User: The target is an Asp23/Gls24 family envelope stress response protein from an unclassified Spiroplasma: MKLIDVDKIAHIIKQVVSITPGVVAFAYSRENKENEDAIALEKDITPAIDVKKIEPNHYGVKIHIISSIHTNIFEVLQEVQHRVKYELEKQMEFDSNFKIDICIDDLISE
The starting antibody Fv, numbered sequentially along each chain: VH: EVQLVESGGGLVQPGGSLRLSCATSGYKFILYAIHWMRQAPGKGLEWVAGILPFFNETSHNQRFMDRFTISVDKSTSTAYMQMNSLRAEDTAVYYCARGTRISFLQINPEFRVWGQGTLVTVSS VL: DIQMTQSPSSLSASVGDRVTITCRASQDISGDLNWYQQKPGKAPKLLIYYASILRSGVPSRFSGSGSGTDYTLTISSLQPEDFATYYCQQGSGGPLTFGQGTKVEIK

Expert: All structures and outcomes here are computed, and none has been tested experimentally.

User: With leucine in place of heavy Ile102, how would the binder fare?

Expert: Likely worse than the starting design. Ile102 packs against target Ile104 and hydrogen-bonds to it backbone to backbone. Leucine yields no reliable pose, perhaps because this strand-like pairing prefers a beta-branched residue.

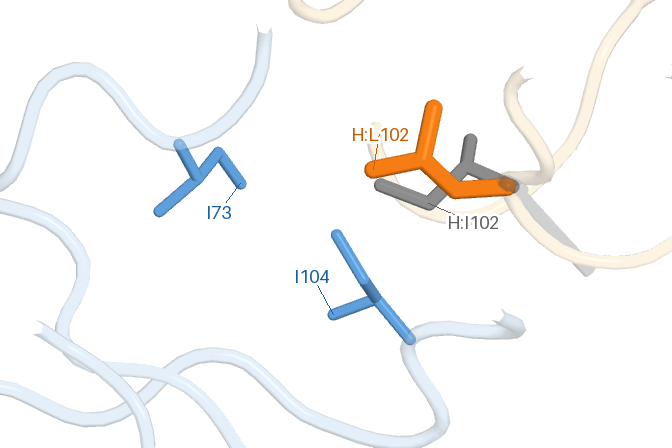
Leucine in place of heavy Ile102 near Ile73 and Ile104, with the old side chain gray, the new orange and the target's residues blue. Here and below, any dashes link polar atoms that lie close in one sampled model; a bond that most other predictions lack is treated as absent in the text.

User: Classify valine in place of heavy Gln106: affinity-enhancing, affinity-reducing or neutral?

Expert: Affinity-reducing, by prediction. Gln106 only grazes target Asp101, which hardly explains why this candidate has no dependable pose.

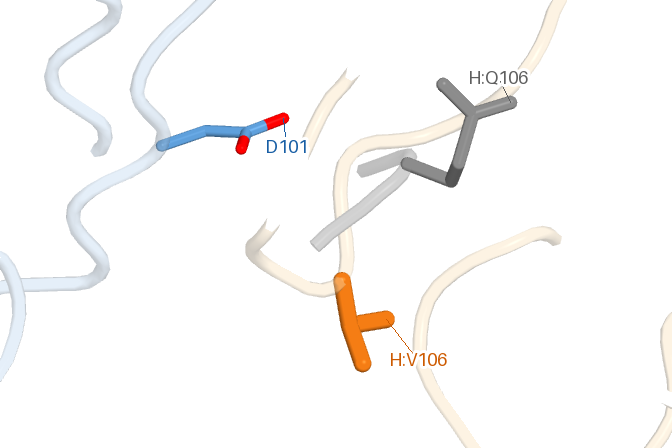
Valine in place of heavy Gln106, overlaid on the earlier pose, beside target Asp101.

User: Does leucine in place of light Ser92 raise binding?

Expert: No, it lowers predicted binding. Serine has no lasting contact, while leucine brushes target Lys99 and heavy Leu105 gains packing there. The contacts leave the decline unexplained.

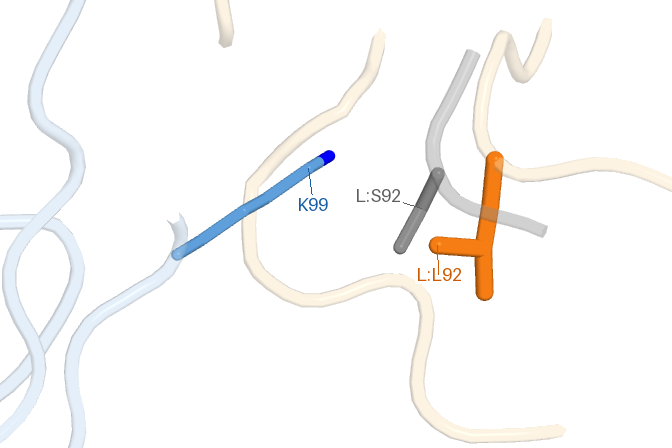
Leucine in place of light Ser92, near target Lys99.

User: Is lysine in place of heavy Arg101 bad news?

Expert: No, good news: predicted binding rises, and this becomes the working design. Lysine keeps arginine's packing and backbone hydrogen bond at target Asp105 but leaves Ile104, which heavy Leu31 picks up. The slimmer cation may let its neighbors settle better.

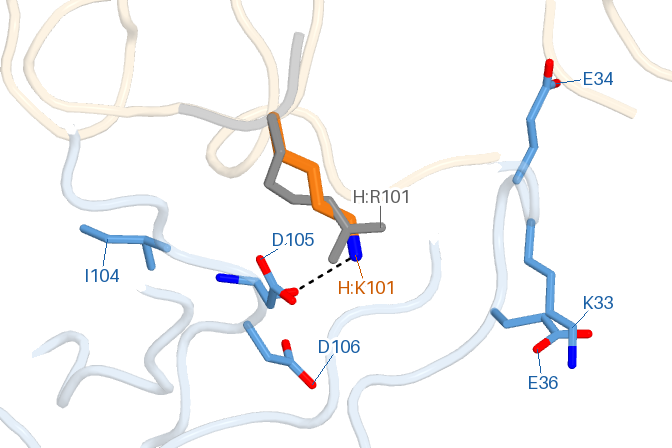
Lysine in place of heavy Arg101, with target Ile104, Asp105 and Asp106.

User: How would it fare with light-chain glutamate in place of Ser30, isoleucine in place of Gly31, tyrosine in place of Asp32 and aspartate in place of Ile53?

Expert: Likely better, and all four carry forward into the working design. Glu30 trades a backbone hydrogen bond to target Lys52 for a salt bridge with Lys99 and packing on Ile54. Ile31 covers Lys52 and Ile54, where glycine offered little. Tyr32 lies against Lys99, while Asp53 takes over Asp32's bridge to Lys52. Acids and nonpolar surface plausibly suit these lysines, though no mutation earns individual credit.

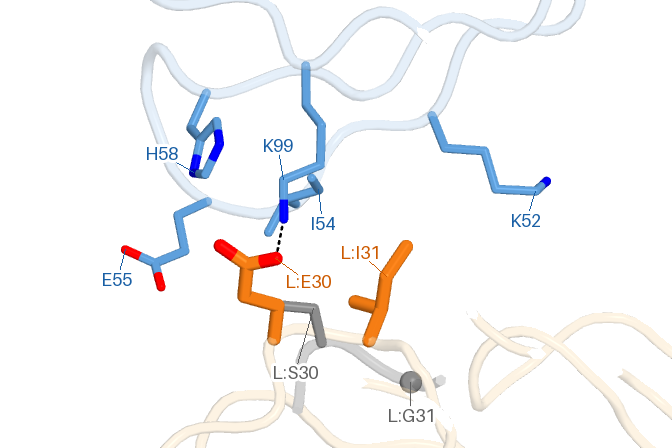
Glutamate in place of light Ser30 and isoleucine in place of light Gly31, with target Lys52, Ile54 and Lys99.

User: Classify tyrosine in place of heavy Phe54, with light-chain proline in place of Ile31, histidine in place of Tyr50 and lysine in place of Arg55.

Expert: Strongly affinity-reducing in the model. Tyr54 bonds to the backbone of target Ser68 and Thr71 but leaves Ile73. Pro31 and His50 give up packing on Lys52, and Lys55 loses the salt bridge to Glu34. The light chain's loosened hold may outweigh the new bonds.

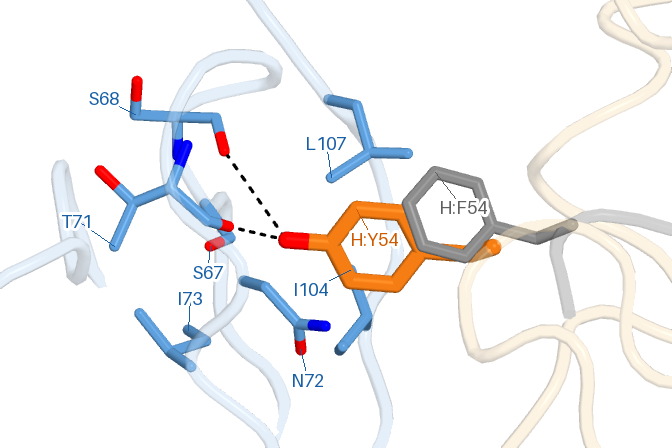
Tyrosine in place of heavy Phe54, with target Ser68, Thr71, Ile73 and Leu107.

User: Does binding rise with heavy-chain histidine in place of Tyr32, leucine in place of Phe104 and glutamine in place of Arg112, plus threonine in place of light Ser56?

Expert: No, predicted binding is about flat, so the working design stays. Leu104 keeps phenylalanine's contacts with target Leu77, Gln78 and Gln81 and adds Phe74, suggesting an aromatic ring is optional. His32 drops the hydrogen bond to Glu36, and Gln112 the salt bridge to Glu31, which Thr56 now hydrogen-bonds.

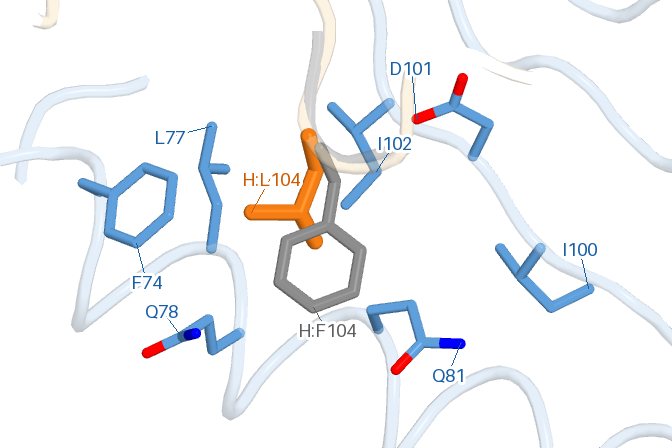
Leucine in place of heavy Phe104, with target Phe74, Leu77, Gln78 and Gln81.

User: Is it bad news to put arginine in place of heavy Tyr32, valine in place of heavy Leu105, glutamate in place of light Asp53 and isoleucine in place of light Arg55?

Expert: Yes, predicted binding suffers badly. Glu53 preserves the bridge to target Lys52, but Arg32 loses Glu36, the shorter Val105 misses Lys99, and uncharged Ile55 cannot pair with Glu34. Any of these losses could contribute.

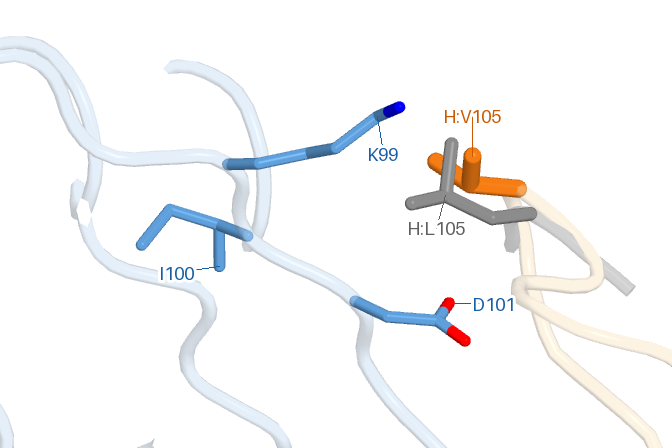
Valine in place of heavy Leu105, with target Lys99 and Asp101.

User: How would glutamine in place of heavy Leu31 fare?

Expert: Likely far worse than the working design. Leucine rests against target Asp106 and Leu107, whereas glutamine makes only a hydrogen bond to the Asp105 backbone. Nonpolar packing seems worth more here.

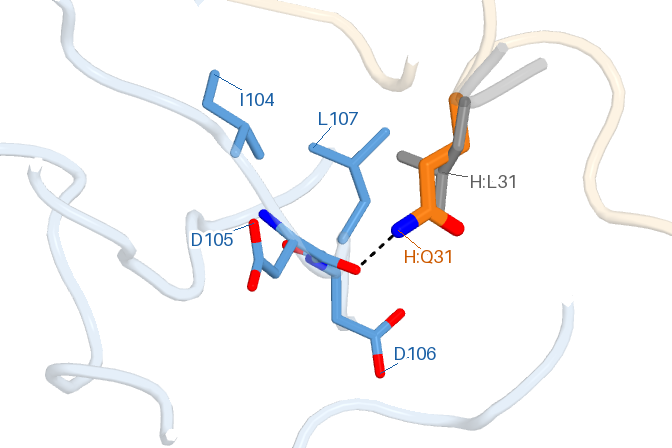
Glutamine in place of heavy Leu31, with target Asp105, Asp106 and Leu107.

User: Classify serine in place of light Gly91.

Expert: Predicted to be sharply affinity-reducing. Neither residue holds the target, yet heavy Lys101 and Ser103 lose target Cys103. An added side chain may disturb the neighboring heavy loop.

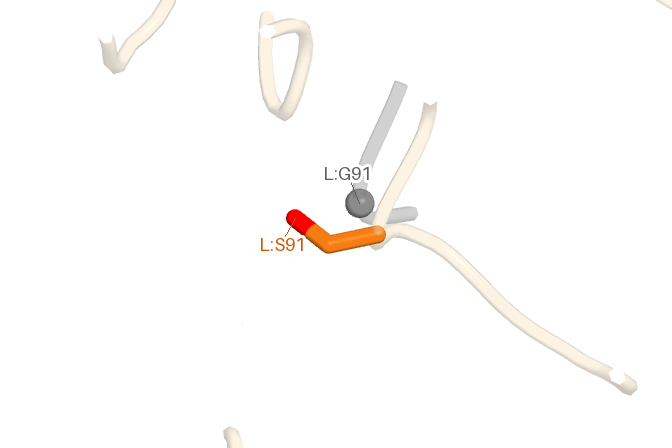
Serine in place of light Gly91, with no target residue close enough to draw.

User: Does binding rise with heavy-chain lysine in place of Tyr32, histidine in place of Phe55, lysine in place of Phe104 and histidine in place of Leu105?

Expert: No, it is expected to fall steeply. Lys32 loses target Glu36, and His55 shifts from Ile73 to Phe74. Lys104 abandons Leu77, His105 swaps Lys99 for Gln81, and both lose their backbone hydrogen bonds. Polar replacements may unseat this stretch of the loop.

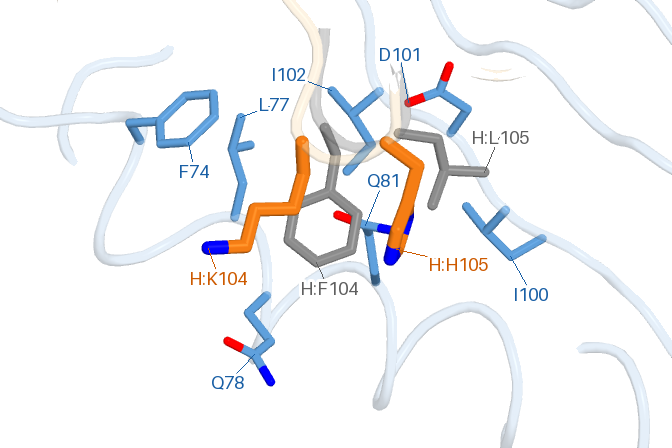
Lysine in place of heavy Phe104 and histidine in place of heavy Leu105, with target Phe74, Leu77, Gln81 and Asp101.

User: Any harm in heavy-chain phenylalanine in place of Tyr32, tyrosine in place of Phe55 and asparagine in place of Ser103, plus arginine in place of light Ser56?

Expert: Yes, modelled binding drops. Phe32 lacks the hydroxyl to bond target Glu36, and Arg56 retains little of serine's contact with Asn32. Asn103 adds packing on Asp101, but Tyr55 moves from Ile73 to Asn72 and Phe74. The cause cannot be singled out.

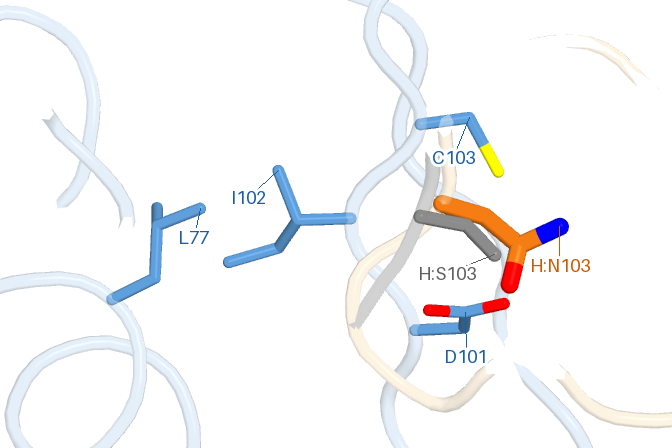
Asparagine in place of heavy Ser103, with target Asp101 and Cys103.

User: How would it fare with aspartate in place of heavy Leu31, asparagine in place of heavy Phe104, leucine in place of light Tyr50 and threonine in place of light Ser56?

Expert: Likely worse. Asp31 replaces packing with a like charge beside target Asp106, a probable repulsion. Asn104 bonds to the Ile100 and Ile102 backbone but loses Gln78. Leu50 gives up the hydrogen bond to Lys62 and most contact with Lys52, while Thr56 leaves Asn32.

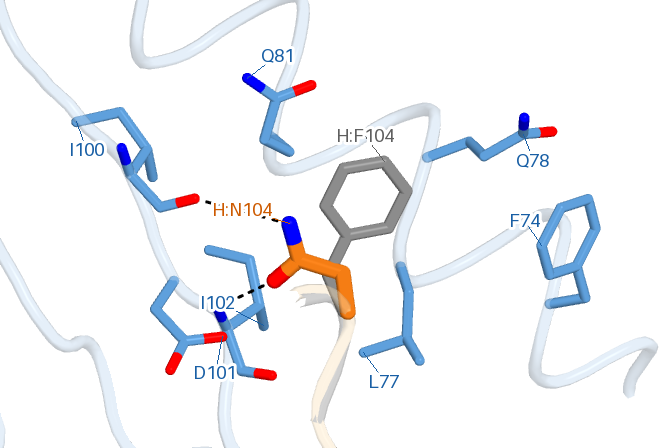
Asparagine in place of heavy Phe104, with target Leu77, Gln81, Ile100 and Ile102.

User: Classify glutamine in place of light Arg55.

Expert: Affinity-reducing, as computed. The salt bridge to target Glu34 disappears, although heavy Arg98 forms one instead. Lysine and isoleucine also lose this bridge, so arginine's reach and charge both appear useful.

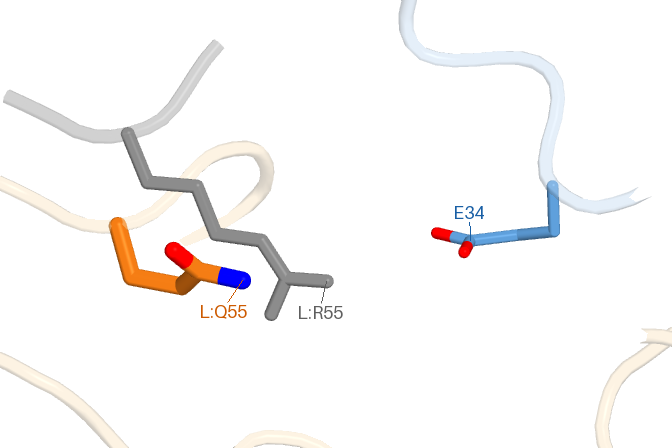
Glutamine in place of light Arg55, with target Glu34.

User: Does serine in place of light Gly93 raise binding?

Expert: No, predicted binding falls. Neither residue contacts the target steadily, but heavy Phe54 and Phe55 both lose target Ile73, suggesting an indirect shift in the pose.

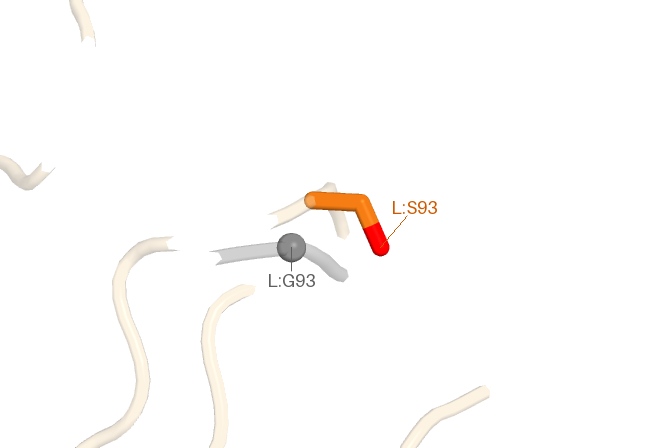
Serine in place of light Gly93, with no target residue near enough to show.

User: Is glutamate in place of heavy Leu105 bad news?

Expert: Yes, expected binding suffers. Glutamate keeps the backbone bond to target Asp101 and adds a hydrogen bond to Gln81, but loses packing on Lys99, as valine and histidine do. Its charge may also sit poorly beside Asp101.

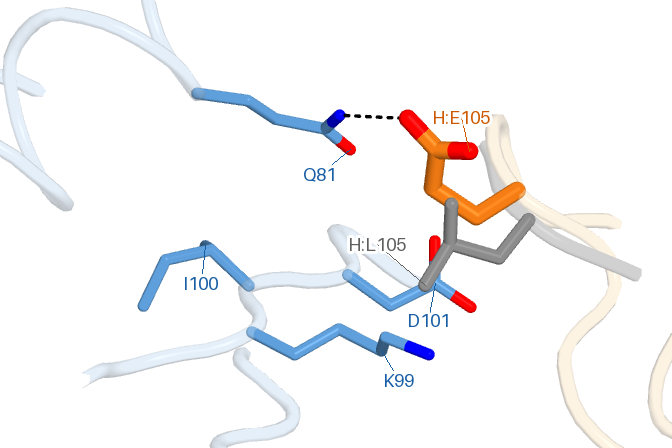
Glutamate in place of heavy Leu105, with target Gln81, Lys99 and Asp101.

User: Which design is best overall, and what does this target want?

Expert: The working design, with heavy Lys101 and light Glu30, Ile31, Tyr32 and Asp53, is predicted to bind far better than the start, with a confidently modelled interface: VH: EVQLVESGGGLVQPGGSLRLSCATSGYKFILYAIHWMRQAPGKGLEWVAGILPFFNETSHNQRFMDRFTISVDKSTSTAYMQMNSLRAEDTAVYYCARGTKISFLQINPEFRVWGQGTLVTVSS VL: DIQMTQSPSSLSASVGDRVTITCRASQDIEIYLNWYQQKPGKAPKLLIYYASDLRSGVPSRFSGSGSGTDYTLTISSLQPEDFATYYCQQGSGGPLTFGQGTKVEIK

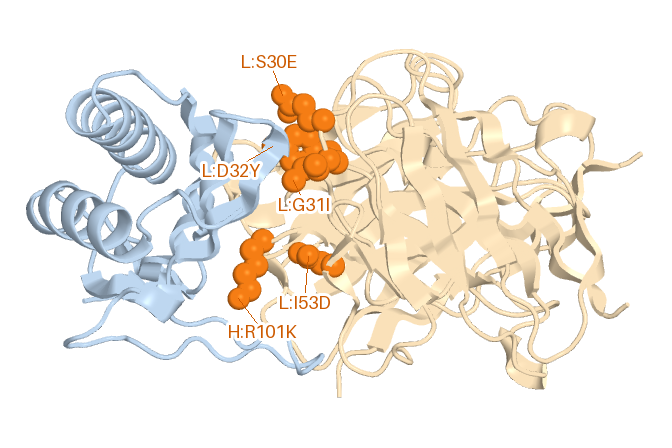
The final complex, with the target pale blue, the binder pale orange and the changed side chains as orange spheres.

The predictions favor a heavy CDR3 paired backbone to backbone along target Asp101 to Ile104. That loop does best with Lys101 beside Asp105, beta-branched Ile102, phenylalanine or perhaps leucine at 104 against Leu77, and Leu105 reaching Lys99. Nearby, nonpolar heavy Leu31, Phe54 and Phe55 cover target Leu107 and Ile73.

On the light chain, they favor acids at 30 and 53 facing target Lys99 and Lys52, packing from Ile31, Tyr32 and Tyr50, and Arg55 paired with Glu34.

They disfavor polar replacements for heavy Leu31 or Leu105, and enlarging light Gly91, Ser92 or Gly93 or putting valine at heavy 106, even though those positions make little or no contact with the target.